Target, a GRAM domain-containing protein from Weeksellaceae: MENFHTQSGGLILGAIRMTSPLAQIVIREDSLIINHSLFFKLVFTSEDIIDIIPNYDFFEKGVVIKHNKSKYNSKIIFRTFKPDKLIEEIKKTGFF

Starting binder, a nanobody: QVQLQESGGGLVQAGGSLRLSCTYSGQINDNYVMGWFRQAPGKERETVATIDLGSGTTQYADAVKGRFTISRDNAKDTVYLEMNSLKPEDTAVYYCASARRYATSVSRLNWGQGTQVTVSS

Modelled complex:
Amino acid sequence: MENFHTQSGGLILGAIRMTSPLAQIVIREDSLIINHSLFFKLVFTSEDIIDIIPNYDFFEKGVVIKHNKSKYNSKIIFRTFKPDKLIEEIKKTGFF
Amino acid sequence: QVQLQESGGGLVQAGGSLRLSCTYSGQINDNYVMGWFRQAPGKERETVATIDLGSGTTQYADAVKGRFTISRDNAKDTVYLEMNSLKPEDTAVYYCASARRYATSVSRLNWGQGTQVTVSS
Repeated sequence: MENFHTQSGGLILGAIRMTSPLAQIVIREDSLIINHSLFFKLVFTSEDIIDIIPNYDFFEKGVVIKHNKSKYNSKIIFRTFKPDKLIEEIKKTGFF
Repeated sequence: QVQLQESGGGLVQAGGSLRLSCTYSGQINDNYVMGWFRQAPGKERETVATIDLGSGTTQYADAVKGRFTISRDNAKDTVYLEMNSLKPEDTAVYYCASARRYATSVSRLNWGQGTQVTVSS
């Protein structure tokens, strides 16, 4: 039985807003991956993550990925109407 | 070096149609994705439609599905956005963008200068 989670949503990456449902987040025990329309692919291991926190701001609601990968944009928010639910699913995978 | 030039914008009545063109130069090949983005006044730039130049796979934002079509003419090095059933909320500057597949940051995108689309009611 695989212990992973995936869902579609939107993405805020730097100053660019990418509309739902074009982004996908895939979380496994050893990785967190965010894709957008083949334009972007962001790959994180647990070592890359500083924190994963909810954002409830109406226009930026989602899950903030705080990370230390210098080549990625610092502002990364995976947009979802249910940020707490996504964080719960991430924890269930064992990634975080 | 990749250069992109948009054309075809203008003023149109609600319900009308426009076709945007993006001509490109440089080393665009089957490893690239191209797309249209738009930015309304006071808002952040957002994705409208994308096309993978290798597979031909297209994707659309929910707000434009069924009304907009992205396509490519390989012989002319041009990507198009055919916009039908236009609404005032489609008013924006439309930008063509390109990148090699699986970019890791927005700085990897090459952008055109933009073309204005204004939809009056």

Both chains are numbered sequentially from their first residue, so the nanobody positions do not follow an antibody numbering scheme.

The site on the target is largely greasy. L13, I16, M18, F39, F40 and L42 sit in strands, and L38 and L22 in loops beside them. Polar and charged residues surround this patch: R17, H36 and K41 in strands, and S37, E60, K71, Y72 and N73 in loops. The starting nanobody covers it mainly with its third binding loop (CDR3). There Y102 and A103 pair backbone to backbone with the target's L38, F39 and K41, while V106 and L109 press on hydrophobic side chains. Framework residues F37, R45, T47 and W111 cover the side near I16 and R17.

Every structure and every ranking described here was computed; none was tested in the laboratory. A candidate took over as the incumbent only if its predicted binding scored above the incumbent's.

## Candidate 1: positions 34, 35, 59 and 97

The first candidate combined M to I at position 34, G to D at 35, Q to Y at 59 and A to R at 97. It scored far below the incumbent, the starting design. In that design, M34, G35 and A97 only grazed the target's F39, while Q59 hydrogen-bonded to S37. The model gave no reliable placement for the candidate, so its new contacts cannot be read. Two of the replacements put charge near the greasy F39, which may have hurt, but the four changes cannot be separated.

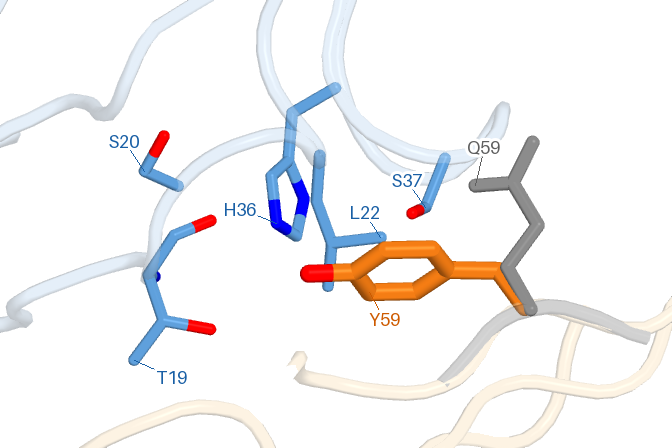
Q to Y at position 59, with the old side chain in gray, the new one in orange and target residues including L22, H36 and S37 in blue; the variant is laid onto the earlier design's pose. These views use one predicted model apiece and draw its polar contacts as dashes; the description keeps to bonds found in a majority of the models.

## Candidate 2: position 105

This candidate made a single replacement in CDR3, S to N at position 105. It scored above the incumbent and took its place. S105 had made only light contact with the target's F40, K71 and N73. N105 was modelled with side-chain hydrogen bonds to N73 and to the backbone of K71, and it also packed against N73. The likely reason is that asparagine's larger polar side chain suits this polar edge of the site.

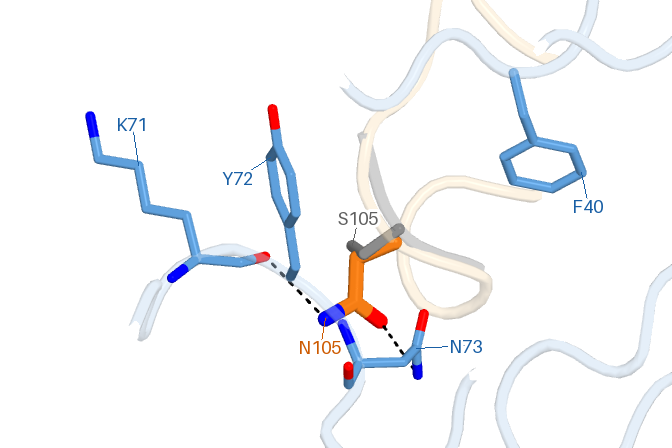
S to N at position 105, shown with F40, K71, Y72 and N73 of the target.

## Candidate 3: positions 35, 101, 103 and 106

Here G became S at position 35, R became S at 101, A became N at 103 and V became K at 106. The result was a score far below the incumbent. In the incumbent, R101 lay against L38, A103 packed on F40 and paired through its backbone with F39 and K41, and V106 sat among L13, I16 and F40. No dependable pose emerged for the candidate. Lysine's charge probably suits that hydrophobic pocket poorly, though any of the other three changes could have contributed.

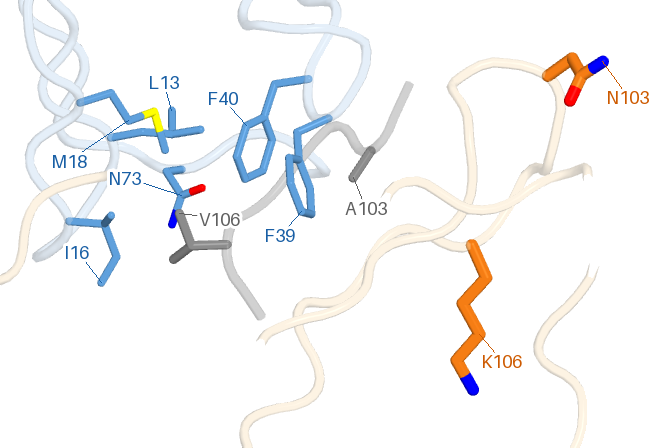
V to K at position 106 and A to N at position 103, laid onto the earlier pose near L13, I16, F39 and F40 of the target.

## Candidate 4: positions 100, 102, 105 and 108

Four CDR3 replacements came together: R to L at position 100, Y to G at 102, N to L at 105 and R to G at 108. This candidate also scored far below the incumbent. G102 kept backbone pairing with the target but lost the tyrosine's packing on L38 and K41. L105 still touched K71, Y72 and N73, without the hydrogen bonds of N105. Positions 100 and 108 had little contact before or after. Losing the large tyrosine side chain and the polar asparagine may both have mattered, but the group does not show how much each cost.

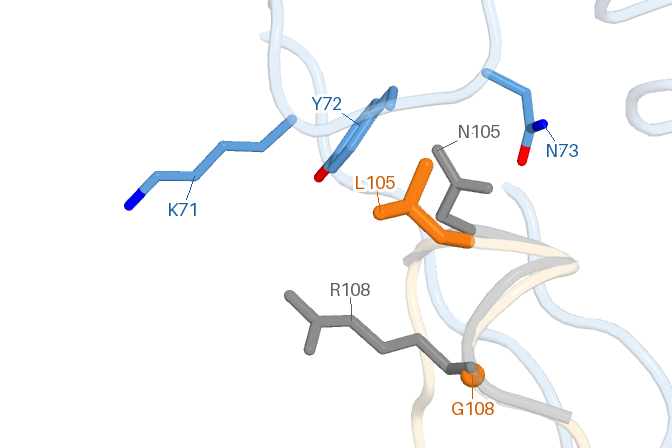
N to L at position 105 and R to G at position 108, with K71, Y72 and N73 of the target.

## Candidate 5: position 106

Only one residue changed, V to F at position 106. The candidate scored far below the incumbent, which kept V106. F106 still packed on I16 and kept its backbone hydrogen bond to N73, but the valine's contacts with L13 and F40 were gone. Phenylalanine is hydrophobic too, so size is the likelier problem: the ring may be too bulky for this spot.

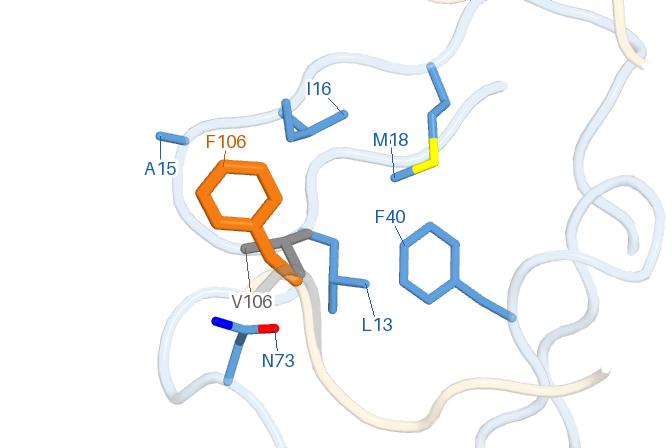
V to F at position 106, among L13, I16, F40 and N73 of the target.

## Candidate 6: positions 33, 52, 101 and 105

V to M at position 33, D to Y at 52, R to L at 101 and N to A at 105 were tried as a set. Again the score fell far below the incumbent's. V33, D52 and R101 had all packed on L38, with V33 also reaching F39, while N105 held K71 and N73. The candidate's pose was too uncertain to interpret. Alanine cannot make the side-chain hydrogen bonds of N105, which may be part of the loss.

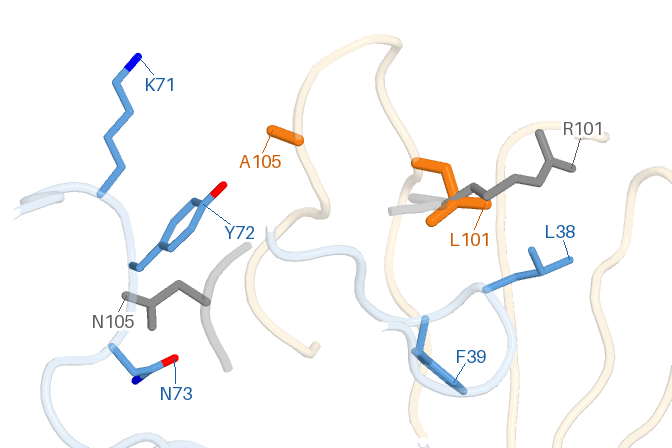
N to A at position 105 and R to L at position 101, laid onto the earlier pose near L38, K71 and N73 of the target.

## Candidate 7: position 106

Position 106 changed alone once more, this time from V to P. The candidate scored below the incumbent, a plain drop rather than a large one. P106 still packed on L13 and I16, but contact with F40 and the backbone hydrogen bond to N73 disappeared. Elsewhere, N105 lost its hydrogen bond to N73 and R45 its backbone pairing with R17, while E44 gained a salt bridge with R79. Proline has no backbone N–H to offer and is rigid, which may explain part of the fall.

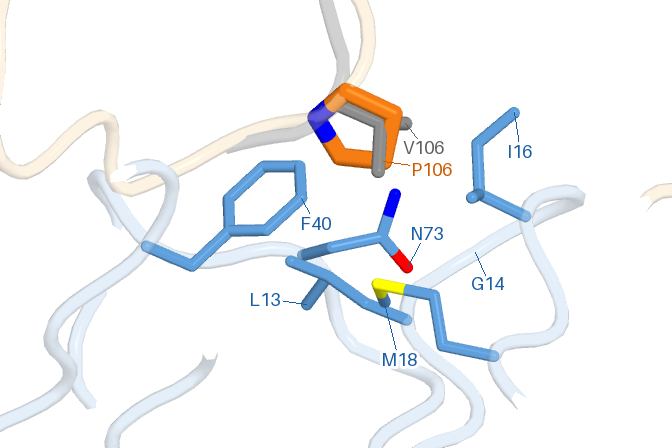
V to P at position 106, with L13, I16, F40 and N73 of the target.

## Candidate 8: positions 35, 100, 105 and 106

This set consisted of G to F at position 35, R to F at 100, N to Q at 105 and V to W at 106. It scored far below the incumbent. G35 and R100 had only brushed F39, whereas N105 and V106 carried firm contacts with K71 and N73, and with L13, I16 and F40. The model could not settle on a pose. Three bulky aromatic rings arriving at once may have crowded the interface, but no single one can be blamed.

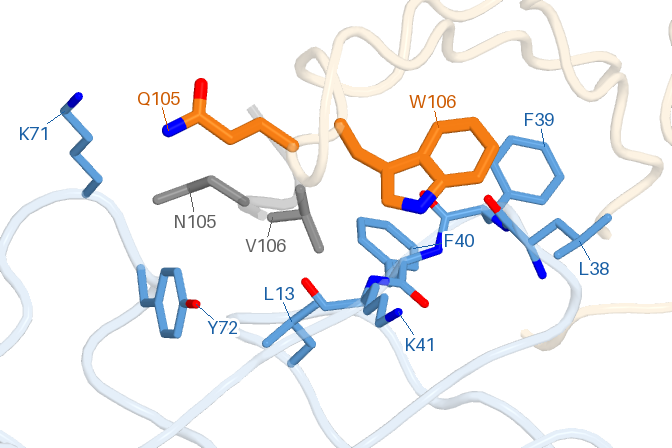
V to W at position 106 and N to Q at position 105, laid onto the earlier pose near L13, F40, K71 and Y72 of the target.

## Candidate 9: position 104

A single CDR3 replacement, T to V at position 104, was next. The candidate scored above the incumbent and succeeded it. T104 had packed on the target's Y72, and V104 did the same. Away from the change, T47 gained a hydrogen bond to H36 and E44 lost its salt bridge with R17. Valine is more hydrophobic than threonine, which may suit the face of Y72 better, although the contact list alone does not account for the gain.

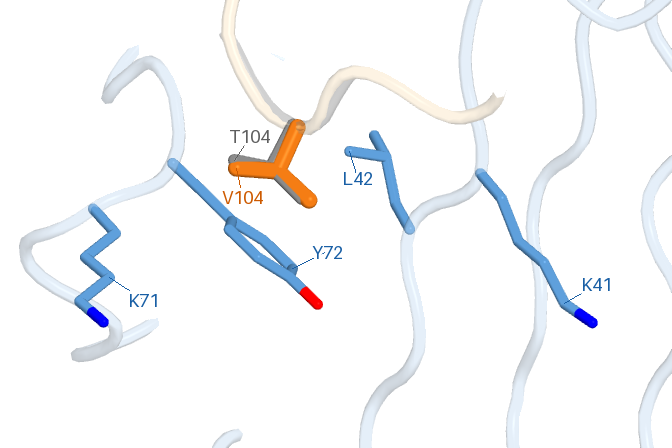
T to V at position 104, with K41, L42, K71 and Y72 of the target.

## Candidate 10: positions 33, 102, 104 and 109

V to I at position 33, Y to F at 102, V to P at 104 and L to P at 109 were combined. The outcome was far below the incumbent. Before the change, V33 and Y102 both packed on L38, V104 lay on Y72, and L109 sat against F39 and F40. No trustworthy pose was found afterward. Two rigid prolines in CDR3 may have disturbed the loop, an inference this mixed set cannot confirm.

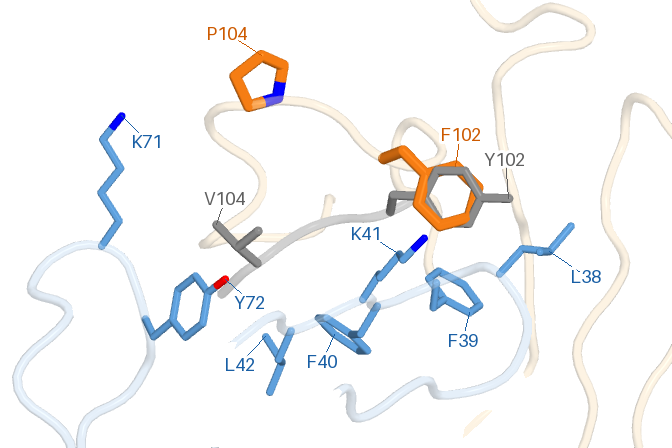
Y to F at position 102 and V to P at position 104, laid onto the earlier pose near L38, K41 and Y72 of the target.

## Candidate 11: position 99

A became L at position 99, with nothing else altered. This candidate scored far below the incumbent. A99 had packed closely on the target's F39, and with leucine the model no longer gave a confident placement. The larger side chain probably lacks room there.

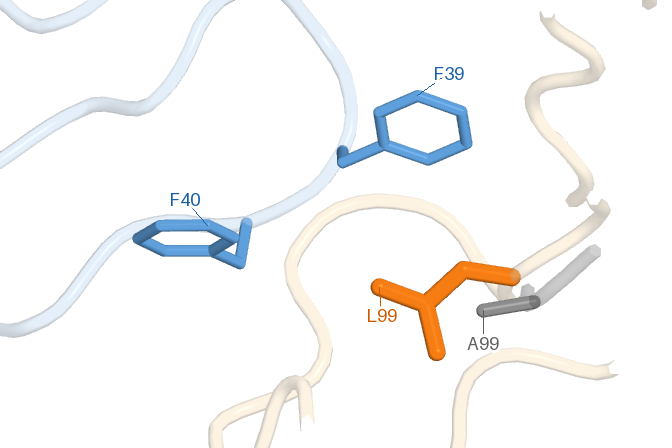
A to L at position 99, with F39 and F40 of the target.

## Candidate 12: position 101

R to V at position 101 was also tested alone, and it too scored far below the incumbent. R101 had made light contact with L38 and F39, and the candidate's pose was not dependable. Valine is shorter and uncharged, so it may not reach as arginine does, but such modest contacts do not fully explain so large a drop.

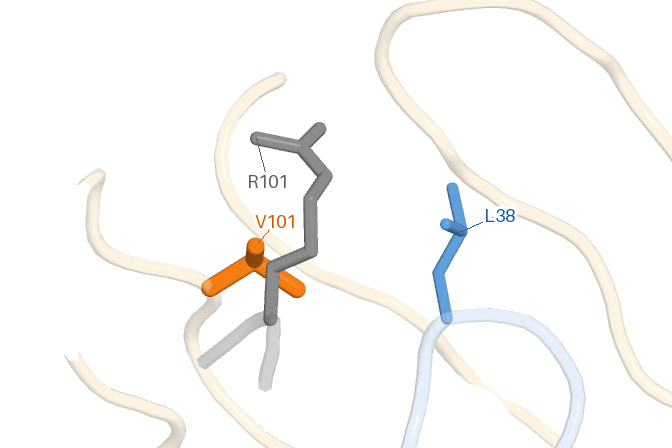
R to V at position 101, laid onto the earlier pose beside L38 of the target.

## Candidate 13: positions 50, 98, 102 and 105

T to Q at position 50, S to G at 98, Y to V at 102 and N to V at 105 made up this candidate. It scored far below the incumbent. T50 had packed on S37 and F39, Y102 on L38 and K41, and N105 had bonded to K71 and N73; S98 only grazed F39. The new pose was unreliable. Valine at 105 cannot form asparagine's side-chain hydrogen bonds, a plausible cost among several.

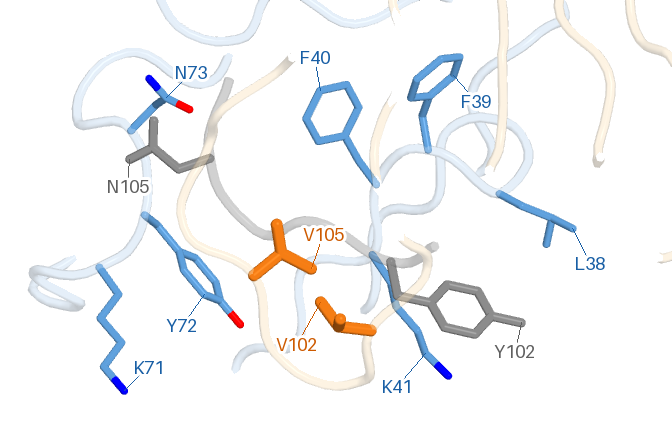
N to V at position 105 and Y to V at position 102, laid onto the earlier pose near L38, K41, K71 and N73 of the target.

## Candidate 14: positions 97, 98, 100 and 108

The replacements were A to S at position 97, S to A at 98, R to L at 100 and R to L at 108. Together they scored above the incumbent, and all four were carried forward. Positions 97, 98 and 100 brushed F39 both before and after, and position 108 had no steady contact in either design. T47 lost its hydrogen bond to H36. The contacts do not explain the gain, and the credit cannot be divided among the four.

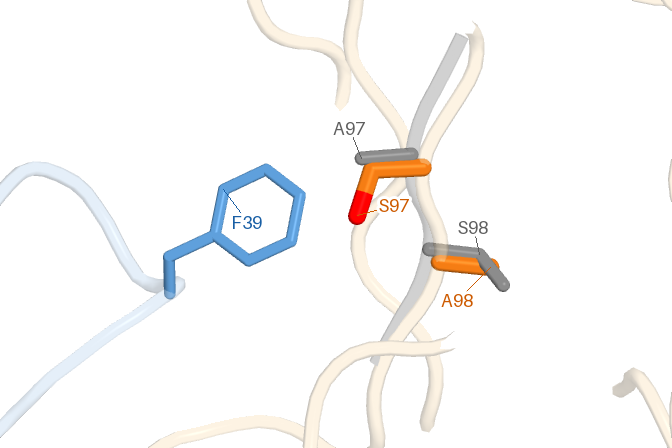
A to S at position 97 and S to A at position 98, beside F39 of the target.

## Candidate 15: positions 99, 100, 102 and 109

This candidate joined A to G at position 99, L to P at 100, Y to F at 102 and L to S at 109. It scored far below the incumbent. A99 and L109 had packed on F39, L109 also on F40, and Y102 on L38 and K41. No firm pose was predicted for the new set. Small, polar serine is a poor substitute for leucine against two phenylalanines, which may have contributed.

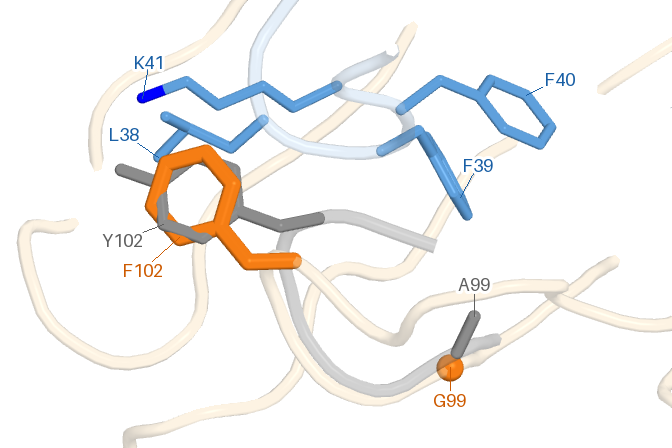
Y to F at position 102 and A to G at position 99, laid onto the earlier pose near L38, F39 and K41 of the target.

## Candidate 16: position 109

L to A at position 109 was the only change, and the candidate scored far below the incumbent. L109 had packed on both F39 and F40, and the model lost confidence in the pose once it was trimmed. Alanine probably offers too little hydrophobic surface to cover the two rings.

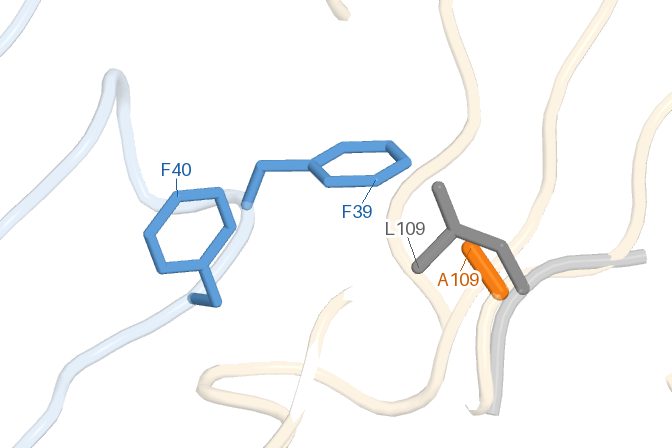
L to A at position 109, with F39 and F40 of the target.

## Candidate 17: position 106

V was replaced by G at position 106, again alone. The score was far below the incumbent's. V106 had packed on L13, I16, F40 and N73 and hydrogen-bonded to N73 through its backbone, while the candidate had no pose worth reading. Glycine has no side chain to fill the hydrophobic pocket, the likeliest cause.

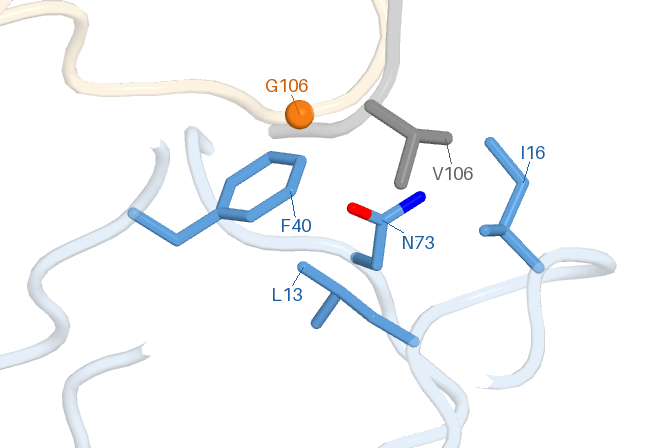
V to G at position 106, laid onto the earlier pose among L13, I16, F40 and N73 of the target.

## Candidate 18: positions 52, 99, 101 and 109

D to H at position 52, A to F at 99, R to K at 101 and L to M at 109 went in together. The candidate scored far below the incumbent. D52 and R101 had packed on L38, A99 on F39, and L109 on F39 and F40. Its pose could not be trusted. Phenylalanine is much larger than alanine and may have been too big at 99, but the set does not isolate it.

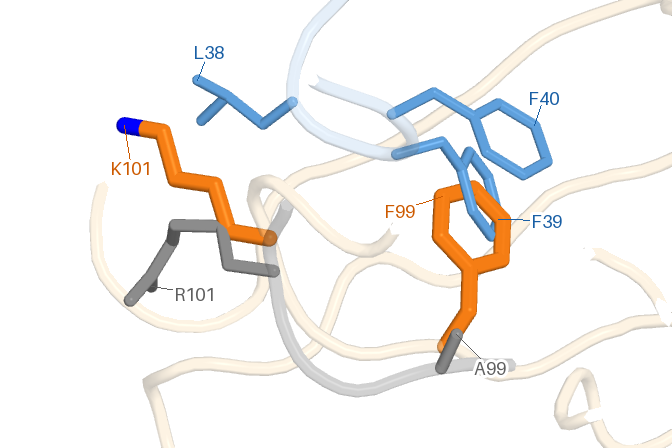
R to K at position 101 and A to F at position 99, laid onto the earlier pose near L38, F39 and F40 of the target.

## Candidate 19: positions 31, 102, 104 and 105

N to D at position 31, Y to G at 102, V to T at 104 and N to S at 105 formed this set. It scored far below the incumbent. G102 kept backbone pairing with L38 and F39 but lost the tyrosine's packing. T104 still lay on Y72, and S105 kept a hydrogen bond to N73 but not the one to K71. Position 31 made no steady contact either way. The missing tyrosine side chain may be a large part of the loss, though the changes were not tested separately.

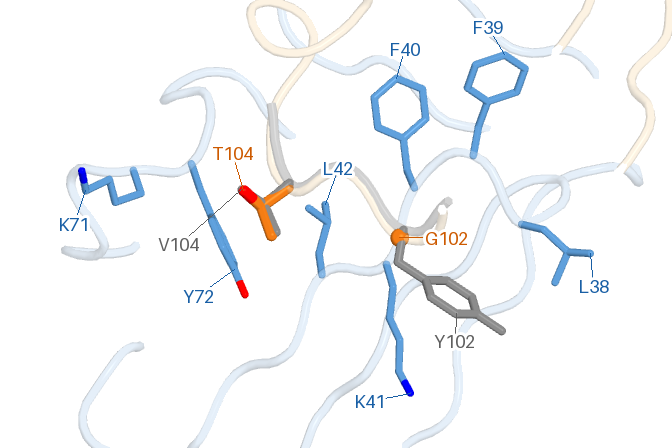
Y to G at position 102 and V to T at position 104, with L38, K41 and Y72 of the target.

## The overall best

Candidate 14 remained the incumbent to the end. Its predicted binding scored far above that of the starting design, and its modelled interface carries moderate confidence. It combines N105, V104, S97, A98, L100 and L108.

Final binder: QVQLQESGGGLVQAGGSLRLSCTYSGQINDNYVMGWFRQAPGKERETVATIDLGSGTTQYADAVKGRFTISRDNAKDTVYLEMNSLKPEDTAVYYCSAALRYAVNVSLLNWGQGTQVTVSS

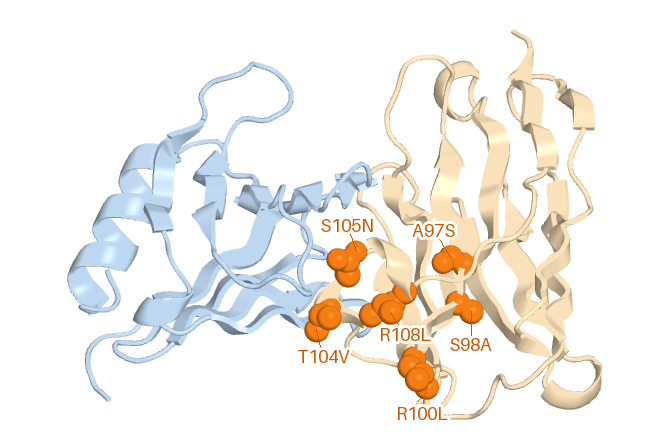
The whole final complex, with the target in pale blue, the binder in pale orange and the side chains that differ from the start as orange spheres.

## What this target wants from a binder

The predictions favor a CDR3 that pairs its backbone with L38, F39 and K41 and fits hydrophobic side chains of the right size around F39 and F40. The clearest lesson is at position 106, which favors valine: phenylalanine, proline and glycine each scored lower there on their own. Lysine and tryptophan also appeared only in losing sets. Position 109 favors leucine over alanine, and position 99 favors small alanine over leucine.

At the polar edge, asparagine at 105 suits K71 and N73 better than the original serine, and valine at 104 suits Y72 better than threonine. Arginine at 101 is favored over valine, for reasons the contacts leave partly open. Tyrosine at 102 looks valuable for its packing on L38 and K41, but it was replaced only alongside other residues, so that advice is tentative. The same caution covers positions 33, 50, 52, 59 and 103, and the four changes at 97, 98, 100 and 108 are best kept as a group.

What to avoid, on this evidence, is oversized side chains at 99 and 106, undersized ones at 106 and 109, and, more tentatively, charge in the pocket formed by L13, I16 and F40 or the loss of asparagine's hydrogen bonds at 105.